The target is orotidine 5'-phosphate decarboxylase, a HUMPS family protein from Gammaproteobacteria.

Target sequence: MSRPLLQLALDHSSLEAAQRDVTQLKDSVDIVEAGTILCLNEGLGAVKALREQCPDKIIVADWKVADAGETLAQQAFGAGANWMTIICAAPLATVEKGRAMAQRCGGEIRIELFG

Starting nanobody, numbered sequentially along the chain: QVQLVESGGGLVQPGGSLRLSCAASGFTFYSYSSYDMGWFRQAPGQGLEAVAAISYDGSETYYADSVKGRFTISRDNSKNTLYLQMNSLRAEDTAVYYCAAELHKEYSGLPGAEYWGQGTLVTVSS

Here is the predicted structure of the unmutated complex.
Amino acid sequence: MSRPLLQLALDHSSLEAAQRDVTQLKDSVDIVEAGTILCLNEGLGAVKALREQCPDKIIVADWKVADAGETLAQQAFGAGANWMTIICAAPLATVEKGRAMAQRCGGEIRIELFG
Amino acid sequence: QVQLVESGGGLVQPGGSLRLSCAASGFTFYSYSSYDMGWFRQAPGQGLEAVAAISYDGSETYYADSVKGRFTISRDNSKNTLYLQMNSLRAEDTAVYYCAAELHKEYSGLPGAEYWGQGTLVTVSS
Repeated sequence: MSRPLLQLALDHSSLEAAQRDVTQLKDSVDIVEAGTILCLNEGLGAVKALREQCPDKIIVADWKVADAGETLAQQAFGAGANWMTIICAAPLATVEKGRAMAQRCGGEIRIELFG
Repeated sequence: QVQLVESGGGLVQPGGSLRLSCAASGFTFYSYSSYDMGWFRQAPGQGLEAVAAISYDGSETYYADSVKGRFTISRDNSKNTLYLQMNSLRAEDTAVYYCAAELHKEYSGLPGAEYWGQGTLVTVSS
């Protein structure tokens, strides 16, 4: 029987604060999420830094994408994310292009029902 | 493993109504009442479109602009079932409709819809 995966969600405003929590908790979780607030404050660098700090974890870019699905997926996966979130209200084309890029990069799009 | 099974699709004339159901089963660590639920659709040659969503406790709903006023999402947590009442159907509503489940944030370590049904076809044609 497989157990649920555990996620550390990092909604900090600074990468330094997020990385302190990751240092203390990464061995207790399966997934590390670069939260929306963190990524809006620190950009792509948050995803890169978390991938470097956690080479063996699932990294989520919780970008809640609403537009530019191809470009943003390419950037998220290129920075080391395994998953990128798209909000369910996003246009069809955004989701389709994001999924096509995910397939090319070996990543996955996760559609969020409520933000 | 959570499994989602859609039913209620079929052929209907424009202006008609259908009610879709999604039966959920296979819960282990979390019950059905811990999941936010949604309906998505995919028309031939098109991508996947979110149609409606309802929160785990039913307190919050979302509808795509194309269906507002015509479709109603609801859930019955005692029966582990999600519904989509579709009224005033139009040809552009023709699609395969999928049920999806996302463990609510307060219970979940996973973002985004985690489980998907295999779909039920709705055809709106004269």

All structures and outcomes described here are computed predictions, not experimental measurements.

Round 1 gives the binder phenylalanine in place of Asp36, leucine in place of Gly38, isoleucine in place of Ser55 and tryptophan in place of Pro111. The modelled interaction gets much weaker, and no reliable pose emerges. Originally, Asp36 in CDR1 rests against target Phe114, Gly38 and Ser55 graze target Leu113 and Phe114 respectively, and Pro111 in CDR3 sits on target Val60 and Thr85. Every replacement adds bulk, so crowding is plausible, though no single mutation can be blamed.

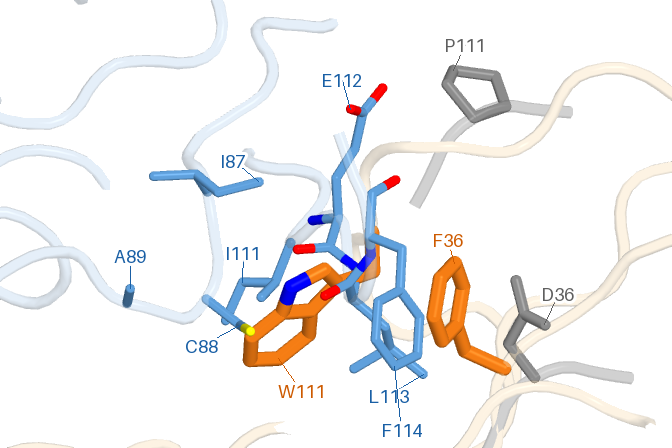
Binder Trp111 and Phe36 on the earlier pose near target Cys88 and Ile111 to Phe114, with old side chains gray, new ones orange and target residues blue. Each close-up shows one of several predicted models, with close polar atoms joined by dashes; the discussion ignores those that don't recur across predictions.

Round 2, with proline in place of Tyr30 and valine in place of Glu102, is predicted to weaken binding. In the starting design, Tyr30 in CDR1 lies against target Pro4, while Glu102 in CDR3 hydrogen-bonds to the backbone of target Leu113. The variant cannot be placed with confidence, but losing an aromatic surface and a polar side chain may outweigh any relief of repulsion from target Glu112.

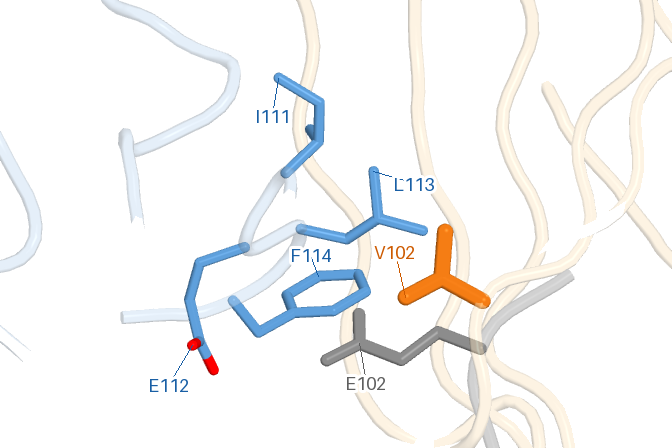
Valine in place of binder Glu102, beside target Ile111 to Phe114.

Round 3 puts lysine in place of Glu102, and predicted binding stays about the same. The lysine turns a like-charge pairing with target Glu112 into a salt bridge, but gives up the hydrogen bond and packing with target Leu113. The pose also shifts: among other changes, the backbone of binder Leu48 bonds to target Arg99, and binder Phe40 leaves target Cys88. Gains and losses appear to cancel, and the starting design remains the current lead.

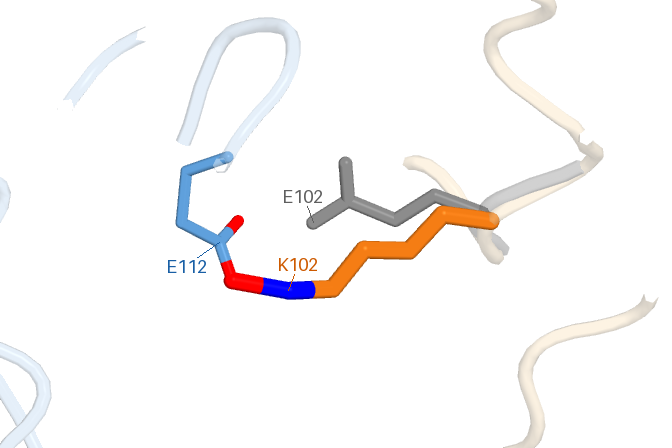
Lysine in place of binder Glu102 beside target Glu112, with the old binder laid onto the new pose.

With tyrosine in place of Asp36 and proline in place of Ala113, round 4 makes the modelled interaction far weaker. Ala113 in CDR3 normally forms a backbone-to-backbone hydrogen bond with Ile111 in a target strand. Proline lacks an amide hydrogen and restricts the backbone, so it could disrupt this pairing. No dependable pose is available to check this, and the larger side chain beside target Phe114 may also contribute.

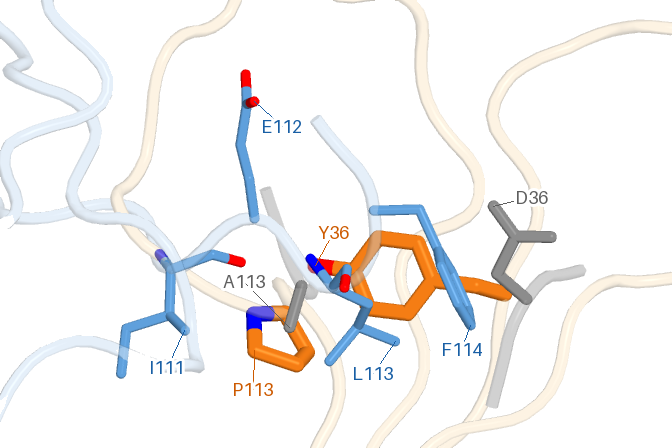
Binder Tyr36 and Pro113 on the earlier pose, near target Ile111 to Phe114.

Round 5 introduces methionine in place of Tyr62 and glutamine in place of Lys105, which together are predicted to weaken binding greatly. Tyr62 in CDR2 covers target Cys88 and Ala89, and Lys105 in CDR3 lies near the like-charged target Lys64. Removing that charge might seem helpful, but a flexible methionine may substitute poorly for the flat ring. The variant's placement is too uncertain to separate these effects.

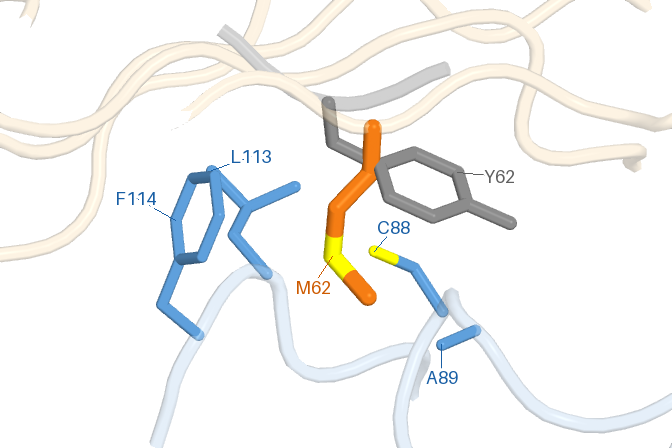
Methionine in place of binder Tyr62, near target Cys88, Ala89, Leu113 and Phe114.

Round 6 combines glutamate in place of Tyr30, tyrosine in place of Asp36, glycine in place of Pro111 and asparagine in place of Ala113. The modelled interaction gets much weaker, with no trustworthy pose. The original residues meet target Pro4, Phe114, Val60, Thr85 and Ile111, so much of the interface is disturbed at once. Glycine may both remove the proline's packing and loosen CDR3.

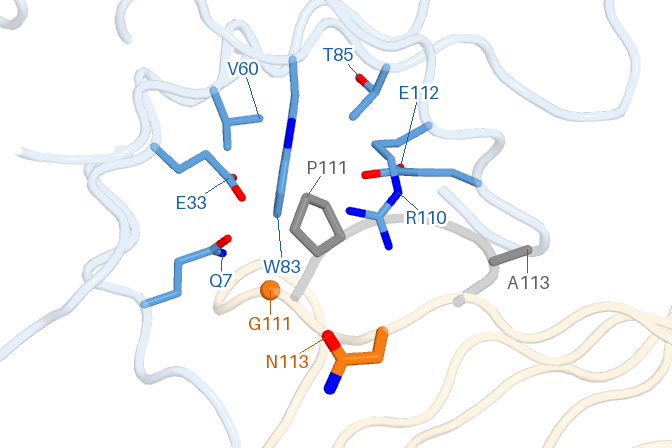
Binder Gly111 and Asn113 on the earlier pose, near target Val60, Trp83, Thr85 and Arg110.

In round 7, tyrosine in place of Phe29 and arginine in place of Glu60 are predicted to strengthen binding. Tyr29 in CDR1 keeps the contact with target Pro4 but not with Arg3. Arg60 in CDR2 lies against target Phe114, as the glutamate did, and binder Ser55 now joins it there. An aromatic ring may prefer a cationic neighbour, although the contacts do not clearly explain the gain or assign it to either mutation. Both are carried forward in the current lead.

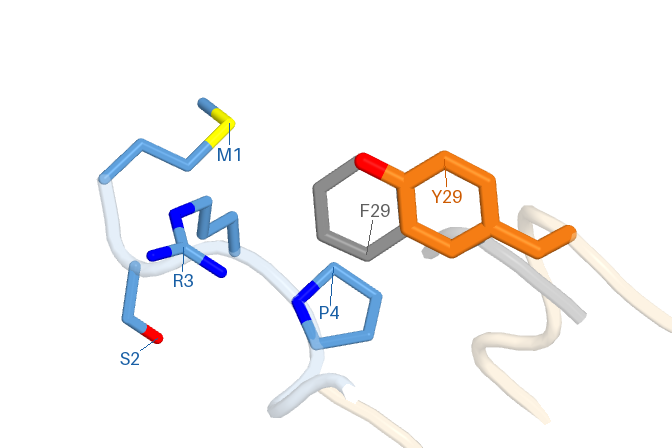
Tyrosine in place of binder Phe29, beside target Met1 to Pro4.

Round 8 alters CDR3 with tyrosine in place of Glu102, asparagine in place of Lys105, isoleucine in place of Leu110 and tyrosine in place of Pro111. The modelled interaction becomes far weaker. In the current lead, Leu110 touches target Gln7 and Ile31, while Pro111 rests on target Thr85 and Glu112 and bonds through its backbone to target Arg110. Disturbing these contacts and the Glu102 bond to target Leu113 may explain why no convincing pose forms.

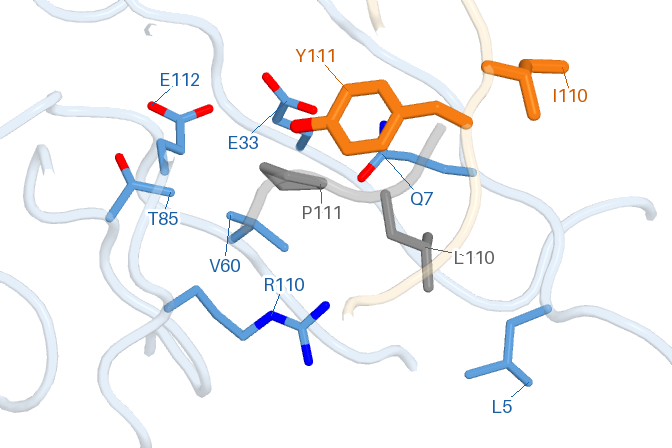
Binder Tyr111 and Ile110 on the earlier pose, near target Gln7, Thr85, Arg110 and Glu112.

Round 9 brings glutamine in place of Gly38, threonine in place of Ile54, leucine in place of Pro111 and phenylalanine in place of Gly112. The set is predicted to weaken binding sharply and leaves the pose unresolved. Gly38 and Ile54 only skim the target, whereas the backbones of Pro111 and Gly112 both hydrogen-bond to target Arg110. Proline followed by glycine may support a turn that the larger residues cannot reproduce.

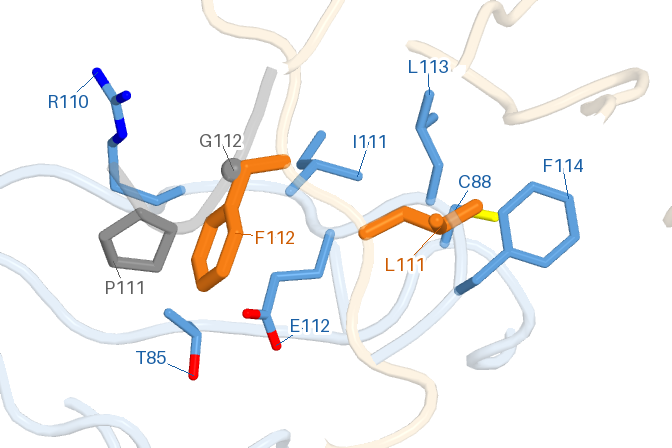
Binder Leu111 and Phe112 on the earlier pose, near target Thr85, Cys88 and Arg110 to Phe114.

Round 10 tests tyrosine in place of Asp36, asparagine in place of Ser55, proline in place of Leu103 and isoleucine in place of Leu110, and the modelled interaction gets weaker. The contacts do not account for this: Tyr36 adds target Leu113, Asn55 keeps target Phe114, and Ile110 adds target Leu5. Binder position 103 has no lasting target contact either way, though proline there could strain CDR3.

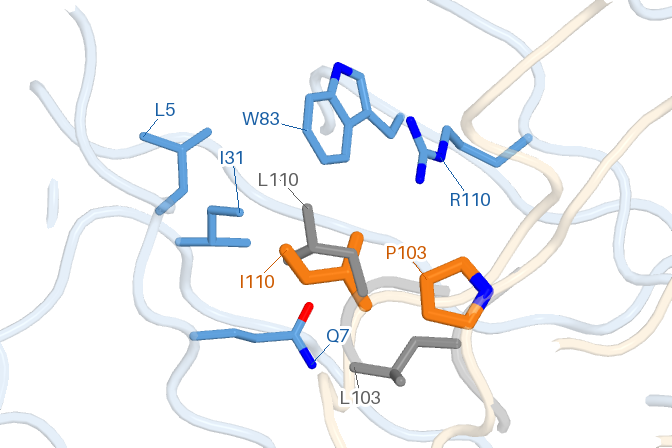
Binder Ile110 and Pro103, with target Leu5, Gln7, Ile31, Trp83 and Arg110.

Isoleucine in place of Ala113, the sole mutation of round 11, is predicted to strengthen binding. The backbone pairing with target Ile111 survives, a backbone hydrogen bond to target Arg110 appears, and the larger side chain reaches target Ile111 and Leu113. Covering these hydrophobic residues probably supplies the gain. Nearby, binder Leu110 moves from target Gln7 and Ile31 to Leu5, and binder Pro111 trades target Thr85 for Val60. This variant becomes the current lead.

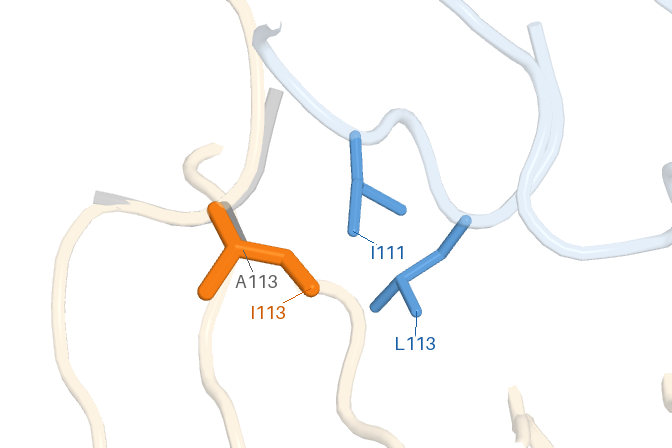
Isoleucine in place of binder Ala113, beside target Ile111 and Leu113.

Round 12 sets proline in place of Tyr62 and tyrosine in place of Gly109, making the modelled interaction much weaker. Pro62 touches target Phe114 but abandons Cys88 and Ala89. Tyr109 gains packing and a backbone hydrogen bond with target Gln7, while binder Leu110 loses target Leu5 and binder Pro111 loses target Trp83. The missing ring at position 62 and the rearranged CDR3 contacts could each be costly.

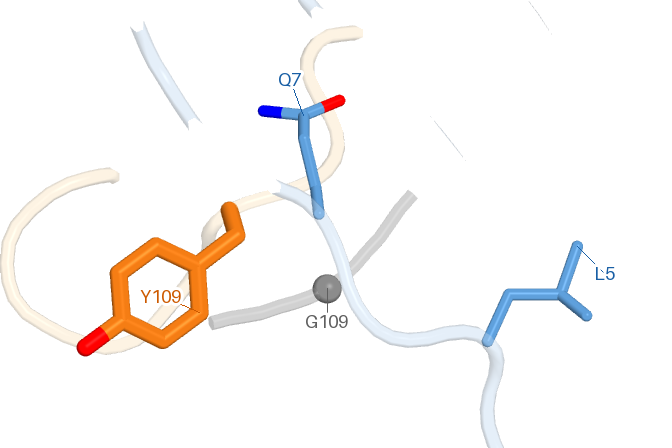
Tyrosine in place of binder Gly109, beside target Leu5 and Gln7.

In round 13, isoleucine in place of Tyr29 and glutamate in place of Gly109 are predicted to weaken binding substantially. Tyr29 in the current lead hydrogen-bonds to the backbone of target Ser2 and lies over Arg3 and Pro4, whereas Ile29 holds no steady contact. Glu109 merely brushes target Leu6 and Gln7. The binder thus appears to release the target's N-terminus while acquiring a charge with no partner.

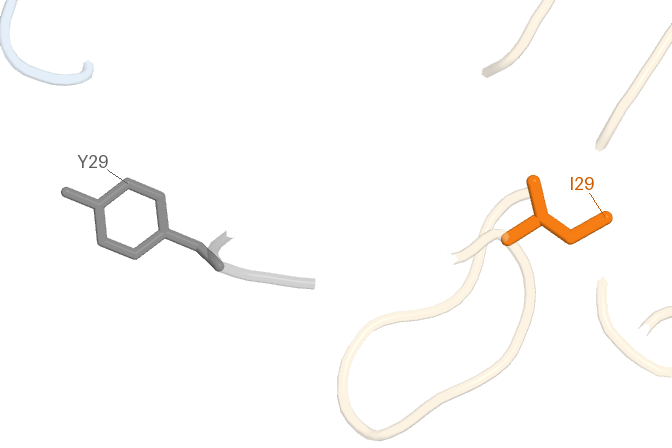
Isoleucine in place of binder Tyr29, with the old binder laid onto the new pose and no target residue close enough to draw.

Round 14 has phenylalanine in place of Tyr62, leucine in place of Glu102, tyrosine in place of Pro111 and aspartate in place of Ile113. The modelled interaction gets far weaker. Phe62 retains target Cys88 and Ala89, and Tyr111 spreads over target Leu5, Gln7, Ile31, Trp83 and Arg110. However, Leu102 loses the hydrogen bond to target Leu113, and Asp113 loses the backbone bonds and hydrophobic packing around target Ile111. Broad new contacts apparently cannot replace that attachment.

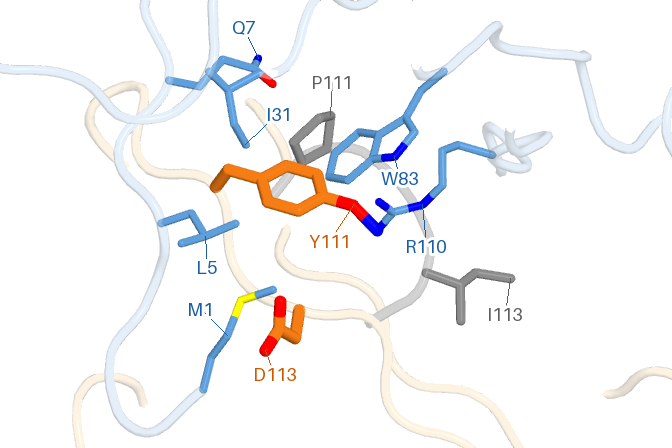
Binder Tyr111 and Asp113 near target Leu5, Gln7, Ile31, Trp83 and Arg110, with the old binder laid onto the new pose.

Round 15 uses histidine in place of Tyr29, asparagine in place of Gly38, alanine in place of Gly109 and arginine in place of Glu114. These mutations are predicted to weaken binding greatly, and no credible pose remains. Histidine may not reproduce the tyrosine's hold on target Ser2 to Pro4, both glycines gain side chains at the target's edge, and binder Arg114 could repel target Arg110. None of these explanations is tested separately.

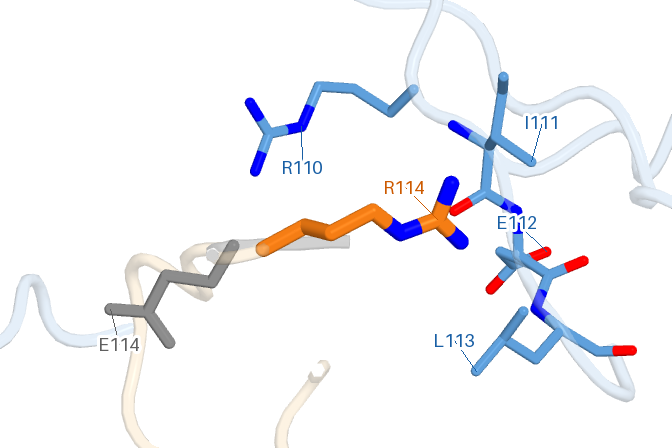
Arginine in place of binder Glu114 on the earlier pose, near target Arg110 to Leu113.

With arginine in place of Tyr29, serine in place of Thr61, valine in place of Lys105 and tyrosine in place of Leu110, round 16 yields a weaker modelled interaction. Tyr110 extends the leucine's contacts with target Leu5 and Trp83 to Gln7, Ile31 and Arg110, while binder position 61 stays peripheral. Arg29, however, keeps only target Pro4, and Val105 forfeits the salt bridge that Lys105 makes with target Glu112 in the current lead. These losses plausibly outweigh the added packing.

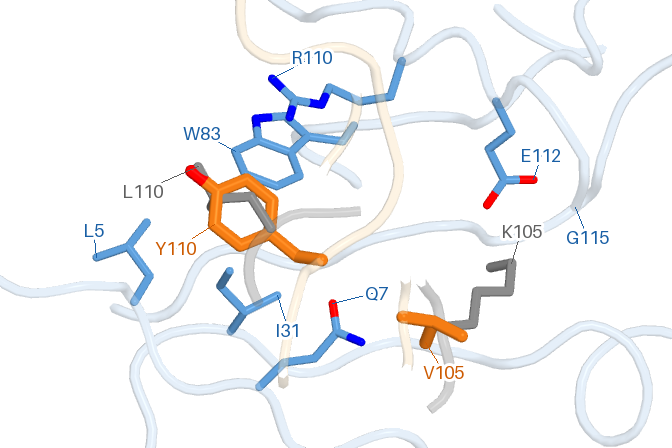
Binder Tyr110 and Val105, with target Leu5, Gln7, Ile31, Trp83 and Glu112.

Round 17 puts arginine in place of Lys105, arginine in place of Glu106, phenylalanine in place of Tyr107 and tyrosine in place of Leu110. The modelled interaction gets stronger. Arg105 forms salt bridges with target Glu33 and Asp62 as well as Glu112, despite the nearby Lys64, and Tyr110 covers target Leu5, Gln7, Ile31 and Trp83. Binder positions 106 and 107 make no persistent contact. Since Tyr110 also appears in round 16, the fit of arginine's broad guanidinium group to the acidic cluster is an attractive explanation, though it is not isolated. All four mutations pass into the current lead.

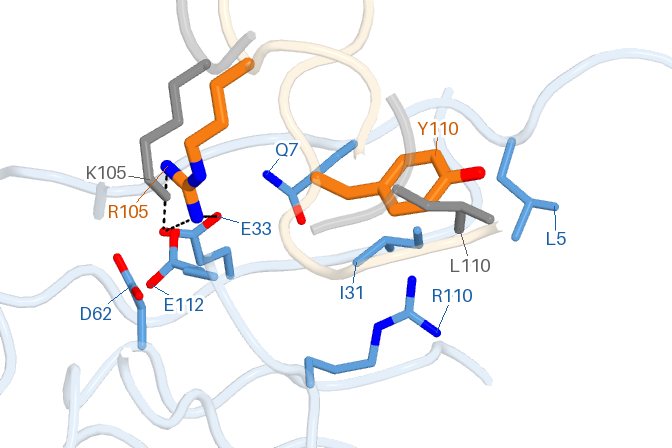
Binder Tyr110 and Arg105, with target Leu5, Gln7, Ile31, Glu33, Asp62 and Glu112.

Lysine in place of Gly109, in round 18, is predicted to weaken binding. The glycine scarcely reaches target Gln7, whereas the lysine makes a backbone hydrogen bond to it, so the contacts do not explain the decline. Glycine may allow a loop shape that residues with side chains adopt less easily. The mutation is not retained.

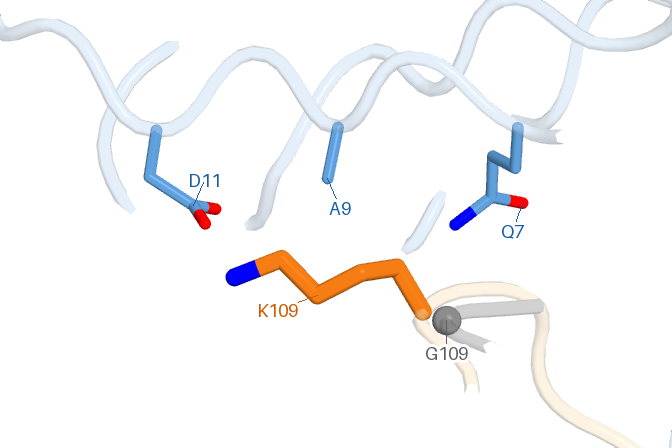
Lysine in place of binder Gly109, near target Gln7, Ala9 and Asp11.

The best design overall comes from round 17 and is predicted to bind far more strongly than the starting nanobody, with a confidently modelled interface. It carries Tyr29, Arg60, Arg105, Arg106, Phe107, Tyr110 and Ile113.

Final sequence: QVQLVESGGGLVQPGGSLRLSCAASGFTYYSYSSYDMGWFRQAPGQGLEAVAAISYDGSRTYYADSVKGRFTISRDNSKNTLYLQMNSLRAEDTAVYYCAAELHRRFSGYPGIEYWGQGTLVTVSS

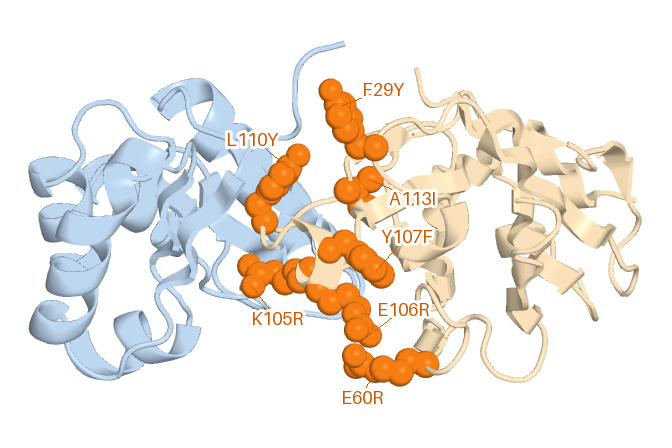
The whole final complex, with the target pale blue, the binder pale orange and side chains that differ from the start as orange spheres.

The predictions favor a binder whose CDR3 pairs its backbone with the target strand at Ile111 and covers target Ile111 and Leu113 with a hydrophobic side chain. Isoleucine at binder position 113 does this and is the only gain traced to a single mutation. With less certainty, they favor arginine at binder position 105 for target Glu33, Asp62 and Glu112, and tyrosine at binder position 110 for the largely hydrophobic patch around target Leu5, Ile31 and Trp83. Binder position 102 accepts either glutamate, bonding to the target backbone, or lysine, pairing with target Glu112.

Outside CDR3, the favored designs keep aromatic residues at binder positions 29 and 30 against the target's N-terminus, and at position 62 over target Cys88 and Ala89. Binder Asp36, Ala53 and Arg60 surround target Phe114. In the framework, Phe40 and Ala50 meet target Cys88 and the Gly47 backbone bonds to target Glu96, although these positions are never varied.

The predictions argue against replacing binder Gly38, Gly109 or Pro111, removing the aromatic rings at positions 29, 30 or 62, or putting proline or a polar residue at position 113. Except at Gly109, these cautions rest on combined mutations. Additional contacts alone often fail to strengthen the modelled interaction, which fares best when side chains match the local chemistry and the backbone pairing with the target is preserved.